Client: What is the target, and where does the binder sit?

Consultant: It is a hemerythrin domain-containing protein from Archangium, possibly just one domain of it. The site is a mostly helical surface with hydrophobic side chains bordered by charged residues and loops.

Client: These are the sequences.

Target: MDAIELLTKQHRAVDQLCERFDNARKEEMLELLAQIAEMLTIHARIEEQHFYPFARQAGLQDLVDRSIADHTEVKRLLSDLLQCELDDPRINGLFDELKRSVRSHVQEEESVVFPRLKELSSDDRLRELGEVMNRAAMSVPQQEVLKIARGEVPSPPAGLR

Starting minibinder, 63 residues: STEEQIARAFASLSEKQREEFIRQYKEAVEEIERRFPGASPRRRNKLIELAQFLILRRLRRQQ

This is the structural model for those sequences.
Amino acid sequence: MDAIELLTKQHRAVDQLCERFDNARKEEMLELLAQIAEMLTIHARIEEQHFYPFARQAGLQDLVDRSIADHTEVKRLLSDLLQCELDDPRINGLFDELKRSVRSHVQEEESVVFPRLKELSSDDRLRELGEVMNRAAMSVPQQEVLKIARGEVPSPPAGLR
Amino acid sequence: STEEQIARAFASLSEKQREEFIRQYKEAVEEIERRFPGASPRRRNKLIELAQFLILRRLRRQQ
Repeated sequence: MDAIELLTKQHRAVDQLCERFDNARKEEMLELLAQIAEMLTIHARIEEQHFYPFARQAGLQDLVDRSIADHTEVKRLLSDLLQCELDDPRINGLFDELKRSVRSHVQEEESVVFPRLKELSSDDRLRELGEVMNRAAMSVPQQEVLKIARGEVPSPPAGLR
Repeated sequence: STEEQIARAFASLSEKQREEFIRQYKEAVEEIERRFPGASPRRRNKLIELAQFLILRRLRRQQ
């Protein structure tokens, strides 16, 4: 599975989790938020550590800078959502904002970033990147999600520039 | 209930996984207490429950 296929699969998994949250009972909310937070955290981390440096080296610096800004906003909304009590009347509004931010980010990646990167990179290079990213996704510690839940939004890796 | 969901998932773990869950659970509680010493009991319990779900998901994924 190449890097773009991996990220696209994760985008669809997030879509499905968000749909489940929209239909969730109160007692289902925390587990679903844990799943969403875990997926978004893993997804953002492997992009920031591997995918975006690759895309920047391919010449997509301005698109990468926008994507990183999108990640910062998504992480902030996720943090706000995770800090709410489950009966907080703000929960649905915050979740709607999170969904809109994620959708906008995903649409730019799938409509602009991914096609341009495919033009600039060989299939073999994208496949190798996908293997690295998949291994990295399996090693993301749970503490990264808990940091966000505590209000600690992680910075992008220093080498991303 | 959340407690019943966690208990059921924990019971489904192997003995090795249960030992690893307990280790990670203790670490998570210590980190929560260190980082949020003034947190309300309600907020602390939510963070602990979140941590339990995350640990269980990772361990079950490795079955």

Consultant: The binder's third helix lies across target Leu30, Ala34 and Leu146. All structures and binding changes here are computed, not measured. Each trial alters the template, meaning the best design so far.

Client: Does Leu50→Arg in the binder bring about stronger binding than the template's?

Consultant: No, predicted binding weakens. Leu50, on the third helix, rests against target Leu30, Ala34 and Leu146. The arginine variant has no reliable modelled placement, plausibly because this hydrophobic patch offers a charge no partner.

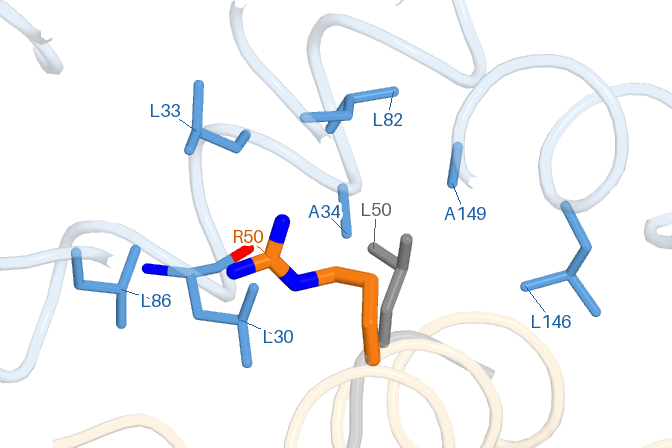
Leu50→Arg overlaid on the earlier pose near target Leu30, Ala34 and Leu146, with the old side chain gray, the new orange and target residues blue. Each close-up shows one of several predicted models, with close polar atoms joined by dashes; the text follows the consensus of the predictions, so the two can differ.

Client: Would a variant with Lys46→Phe and Leu54→Phe bind better or worse?

Consultant: Worse, by prediction, and again its position is uncertain. Lys46 hydrogen-bonds to the target backbone at Leu82, Gln83 and Cys84, which phenylalanine cannot do. Leu54 nestles among target Ala34, Val145 and Leu146, where a ring may fit poorly. Either change could be responsible.

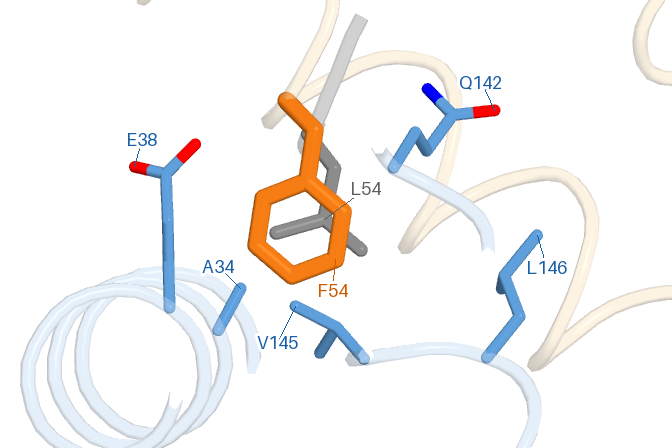
Leu54→Phe near target Ala34, Val145 and Leu146.

Client: Is Arg35→His with Leu47→Gln likely to strengthen binding?

Consultant: Yes, likely. Arg35, on the second helix, forms a salt bridge with target Glu152 but sits close to the like charge of target Arg150. Histidine keeps both contacts, hydrogen-bonding to Glu152 and presumably easing the repulsion. Position 47 trades contact with target Ala149 for a hydrogen bond to the target's Leu82 backbone. The pair shares the credit and enters the template.

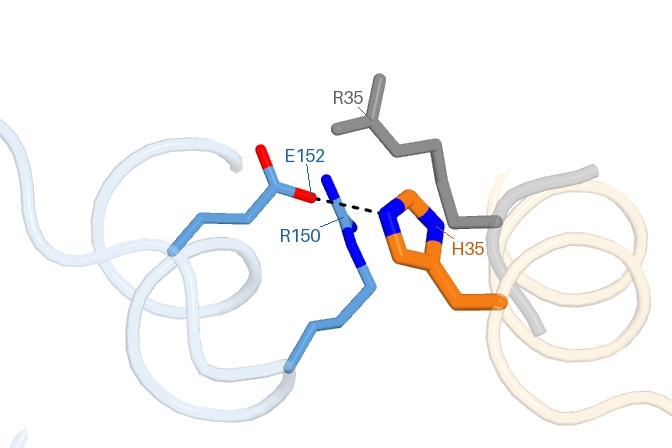
Arg35→His beside target Arg150 and Glu152.

Client: Should I expect Gln5→Arg with Ala51→Ser to leave binding intact, or change it?

Consultant: Expect it to stay about the same. On the first helix, position 5 swaps a hydrogen bond to the target's Glu27 backbone for a salt bridge with target Glu31, perhaps an even exchange. Ser51 touches target Leu146 as alanine does. Neither change is kept.

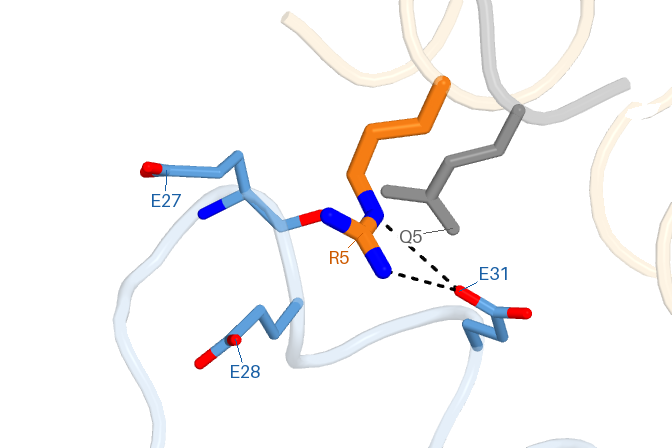
Gln5→Arg near target Glu27 and Glu31.

Client: What do Ala9→Arg and Phe53→Leu do to predicted binding?

Consultant: Improvement. Ala9 has no lasting target contact, whereas arginine reaches target Glu31 and forms a salt bridge. Leu53 preserves phenylalanine's contacts with target Leu30 and Glu31, and binder Arg57 now pairs with that glutamate too. The added charge pairing may explain the gain, though neither change is isolated. Both join the template.

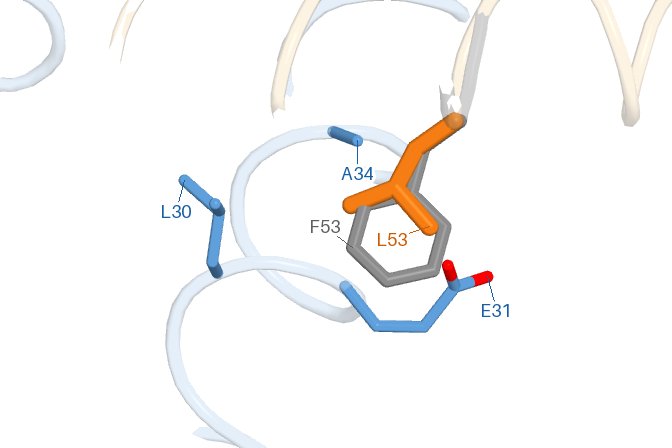
Phe53→Leu against target Leu30, Glu31 and Ala34.

Client: Briefly: His35→Trp with Arg42→Glu, and binding?

Consultant: They impair it in the prediction. Tryptophan still lies against target Arg150 and Glu152 but loses histidine's hydrogen bonds. Arg42, early in the third helix, forms salt bridges with target Glu85 and Asp87; glutamate loses both and brings negative charge to an acidic loop. Both losses could matter, and the template stays.

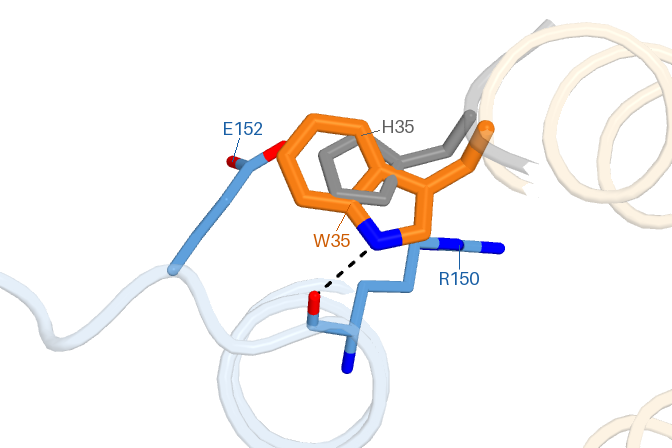
His35→Trp beside target Arg150 and Glu152.

Client: Does Arg58→Thr alone give stronger binding?

Consultant: Yes, stronger binding is predicted. Arg58, late in the third helix, hydrogen-bonds to target Gln142 and the Val140 backbone, while threonine only grazes that region. However, binder Leu53, Ile55 and Arg61 gain contacts with target Ala34, Gln142 and Ile42, respectively. The shorter side chain may let the helix settle more snugly. Thr58 is carried forward.

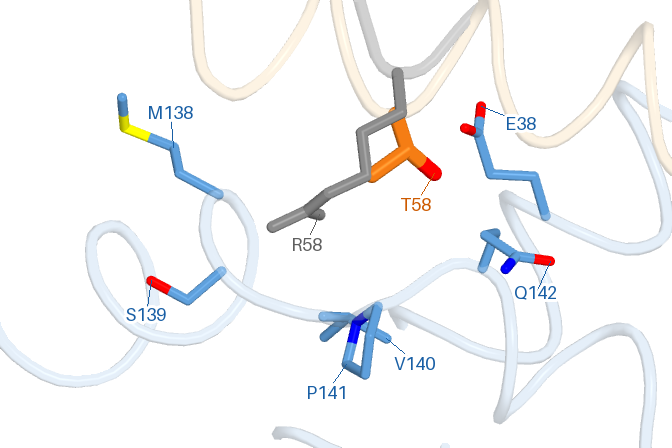
Arg58→Thr near target Val140, Pro141 and Gln142.

Client: Would Ala51→Ser with Thr58→Arg bind better or worse than this template?

Consultant: Much worse, the prediction says. Ser51 keeps only faint contact with target Leu146. Arg58 regains its bond to the target's Val140 backbone, but binder Arg61 loses target Ile42 and its backbone bonds to Ala137 and Met138. The two arginines may compete for this stretch, although serine could add to the decline.

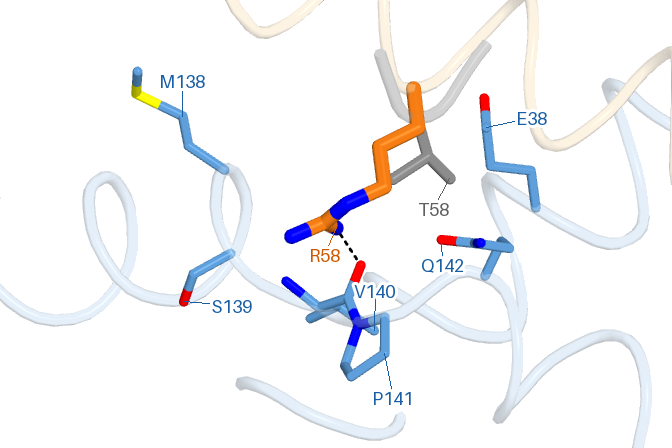
Thr58→Arg near target Met138 and Val140.

Client: Is Arg43→Gln with Thr58→Arg likely to strengthen binding?

Consultant: No, it probably weakens it. Either residue at 43 merely brushes target Gln83 and Glu85. Arg58 bonds to the target backbone at Met138 and Val140, while binder Arg61 loses its hold on Val140 and Ile42. That again suggests competition.

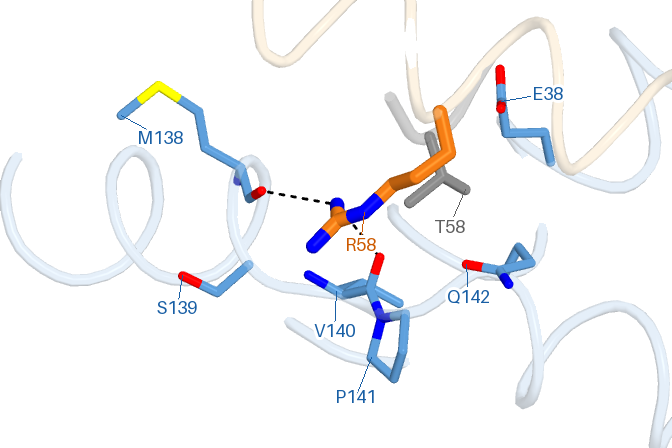
Thr58→Arg beside the target's Met138 to Gln142 stretch.

Client: Should I expect Arg9→Tyr with Leu54→Phe to leave binding intact?

Consultant: Expect a change for the worse. Tyrosine reduces the salt bridge with target Glu31 to a hydrogen bond. Phe54 keeps leucine's partners and adds target Ala37, but binder Leu50 loses target Ala34, and binder Ala51 loses target Leu146. The ring may displace its neighbours, though the lost charge could matter as well.

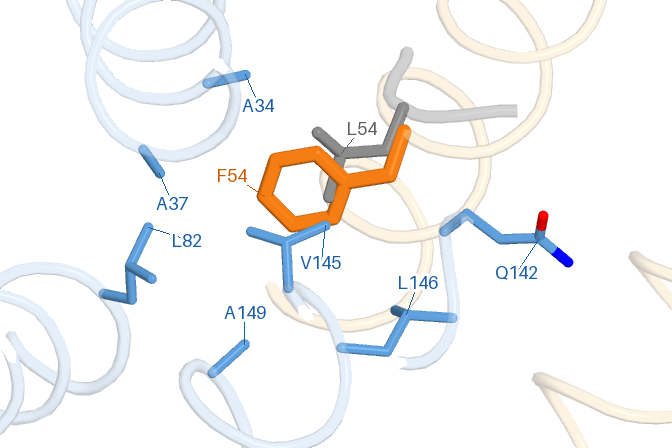
Leu54→Phe among target Ala34, Ala37, Val145 and Leu146.

Client: A verdict on the predicted effect of Arg42→Lys, Arg43→Leu and Glu49→Leu together?

Consultant: Improvement. Lys42 retains the salt bridge to target Asp87 and lies along Glu85 instead of pairing with it. Leu43 makes firmer contact with Glu85 than arginine does. Leu49 settles against target Leu30, a natural hydrophobic partner that glutamate hardly reaches. Binder Ser40 also gains a hydrogen bond to Glu85, and Gln47 shifts its backbone bond from target Leu82 to Ala149. All three changes enter the template, their separate contributions unknown.

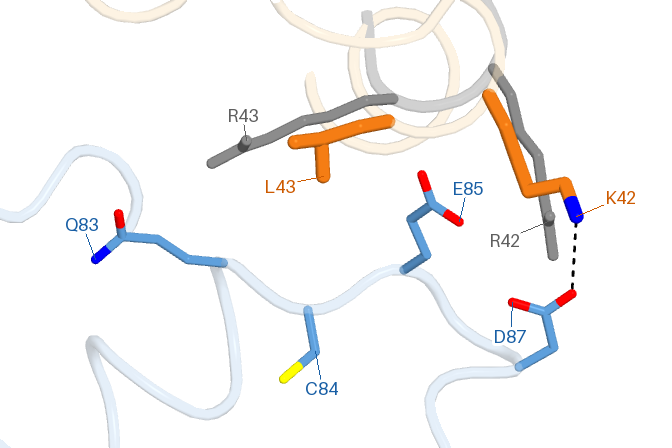
Arg42→Lys and Arg43→Leu beside target Gln83, Glu85 and Asp87.

Client: Briefly: Leu50→Phe with Thr58→Arg?

Consultant: They sharply impair predicted binding. Phe50 extends beyond target Leu30 and Ala34 to Ala37, Leu82, Val145 and Ala149, yet binder Ala51 loses target Leu146. Arg58 bonds to the target's Val140 backbone, while binder Arg61 loses Ile42 and Ala137. Extra bulk may unseat the helix, but the ring's share is unclear with Arg58 present.

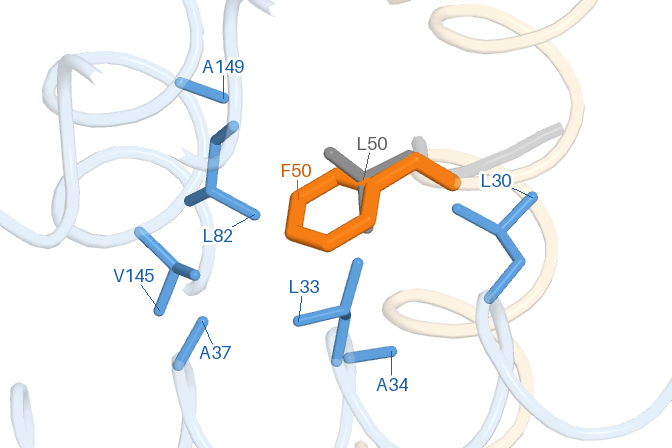
Leu50→Phe among target Leu30, Ala34, Leu82 and Val145.

Client: Does the binder's Glu31→Asp, with Thr58→Arg, bring stronger binding?

Consultant: No, modelled binding weakens. Binder Glu31 lies against target Arg150, and aspartate adds a salt bridge there. Meanwhile Arg58 takes a bond to the target's Met138 backbone and binder Arg61 loses its own. Any benefit from aspartate may be hidden by that exchange.

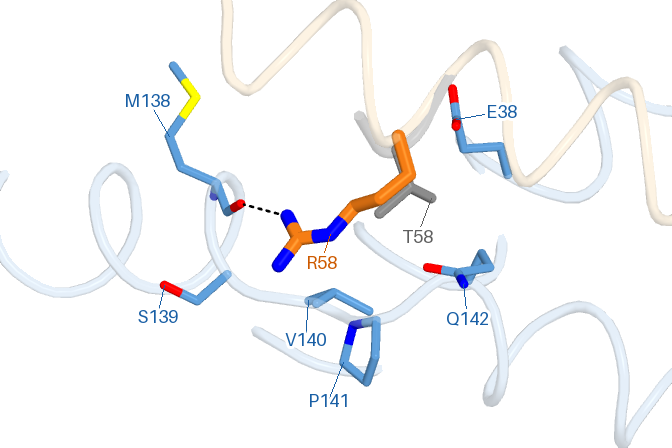
Thr58→Arg near target Met138, Ser139 and Gln142.

Client: Would Leu49→Phe with Arg57→Lys bind better or worse?

Consultant: Far worse, as computed. Phe49 still meets target Leu30, and Lys57 keeps arginine's salt bridges with target Glu31 and Glu38 and its contact with Gln35. Binder Gln47 switches back from the target's Ala149 backbone to Leu82, but the contacts do not explain so large a drop.

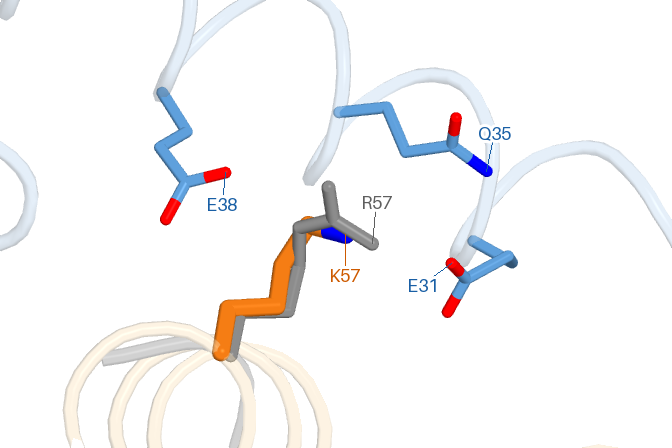
Arg57→Lys beside target Glu31, Gln35 and Glu38.

Client: Is Gln47→Ile likely to strengthen binding?

Consultant: No, it probably weakens it. Glutamine hydrogen-bonds to the target's Ala149 backbone; isoleucine cannot, and only skims target Leu82. As this is the sole change, it suggests that the position benefits from a polar group able to reach the backbone.

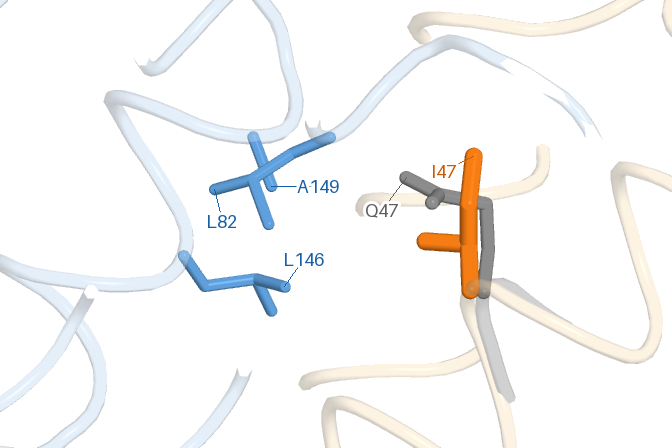
Gln47→Ile near target Leu82, Leu146 and Ala149.

Client: Should I expect Ser12→Glu, Leu50→Phe and Thr58→Arg to leave binding intact?

Consultant: Expect a large change for the worse. Position 12 has no consistent target contact either way. Phe50 again spreads across the hydrophobic patch, while binder Leu54 loses target Ala34 and Gln47 loses its Ala149 bond. Arg58, like threonine, makes only glancing contact, here with target Gln142. Crowding by the ring is plausible but not isolated.

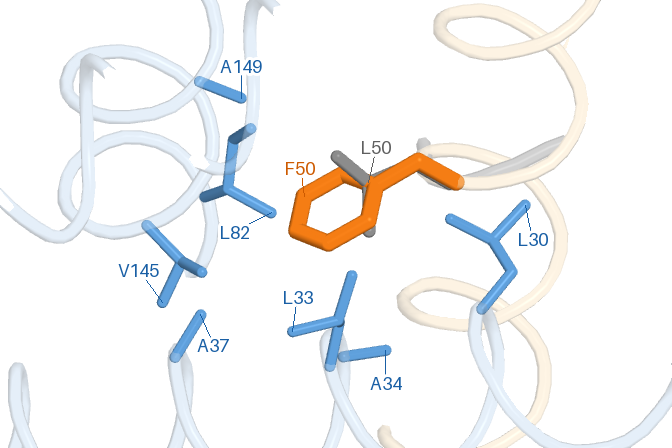
Leu50→Phe near target Leu30, Ala34, Val145 and Ala149.

Client: Which design comes out best overall?

Consultant: The template carrying Ala9→Arg, Arg35→His, Arg42→Lys, Arg43→Leu, Leu47→Gln, Glu49→Leu, Phe53→Leu and Arg58→Thr. It is predicted to bind far better than the starting design, with a confidently modelled interface.

Final sequence: STEEQIARRFASLSEKQREEFIRQYKEAVEEIERHFPGASPKLRNKQILLAQLLILRTLRRQQ

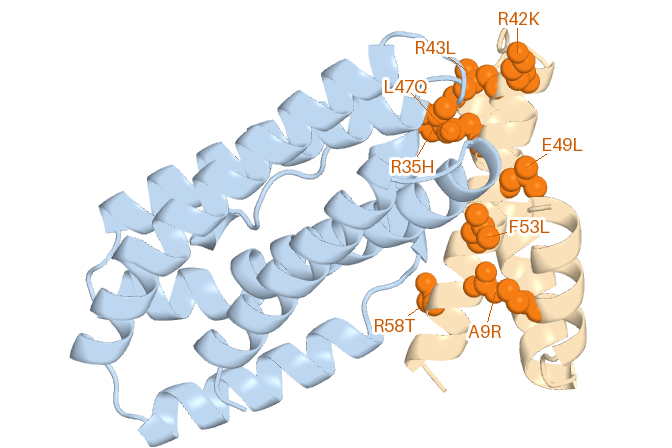
The final complex, with the target pale blue, the binder pale orange and side chains that differ from the start as orange spheres.

Client: So what does this target want from a binder?

Consultant: The predictions favor a central row of leucines at binder positions 49, 50, 53 and 54, covering target Leu30, Ala34, Val145 and Leu146, with Ala51 alongside. Around it they favor positive side chains facing acidic ones: Arg9 and Arg57 toward target Glu31, Arg57 and Arg61 toward Glu38, and lysine or arginine at 42 toward Asp87. Binder Lys46, Gln47 and Arg61 supply hydrogen bonds to the target backbone, and His35 suits the mixed charges of target Arg150 and Glu152. At 58, small threonine is preferred, apparently leaving room for Arg61.

The clearest things to avoid, from single changes, are arginine at 50 or 58 and isoleucine at 47. Phenylalanine at 46, 49, 50 or 54, tryptophan at 35, glutamate at 42, tyrosine at 9 and lysine at 57 also appear in variants predicted to bind less well, but always alongside other changes, so those warnings are less certain.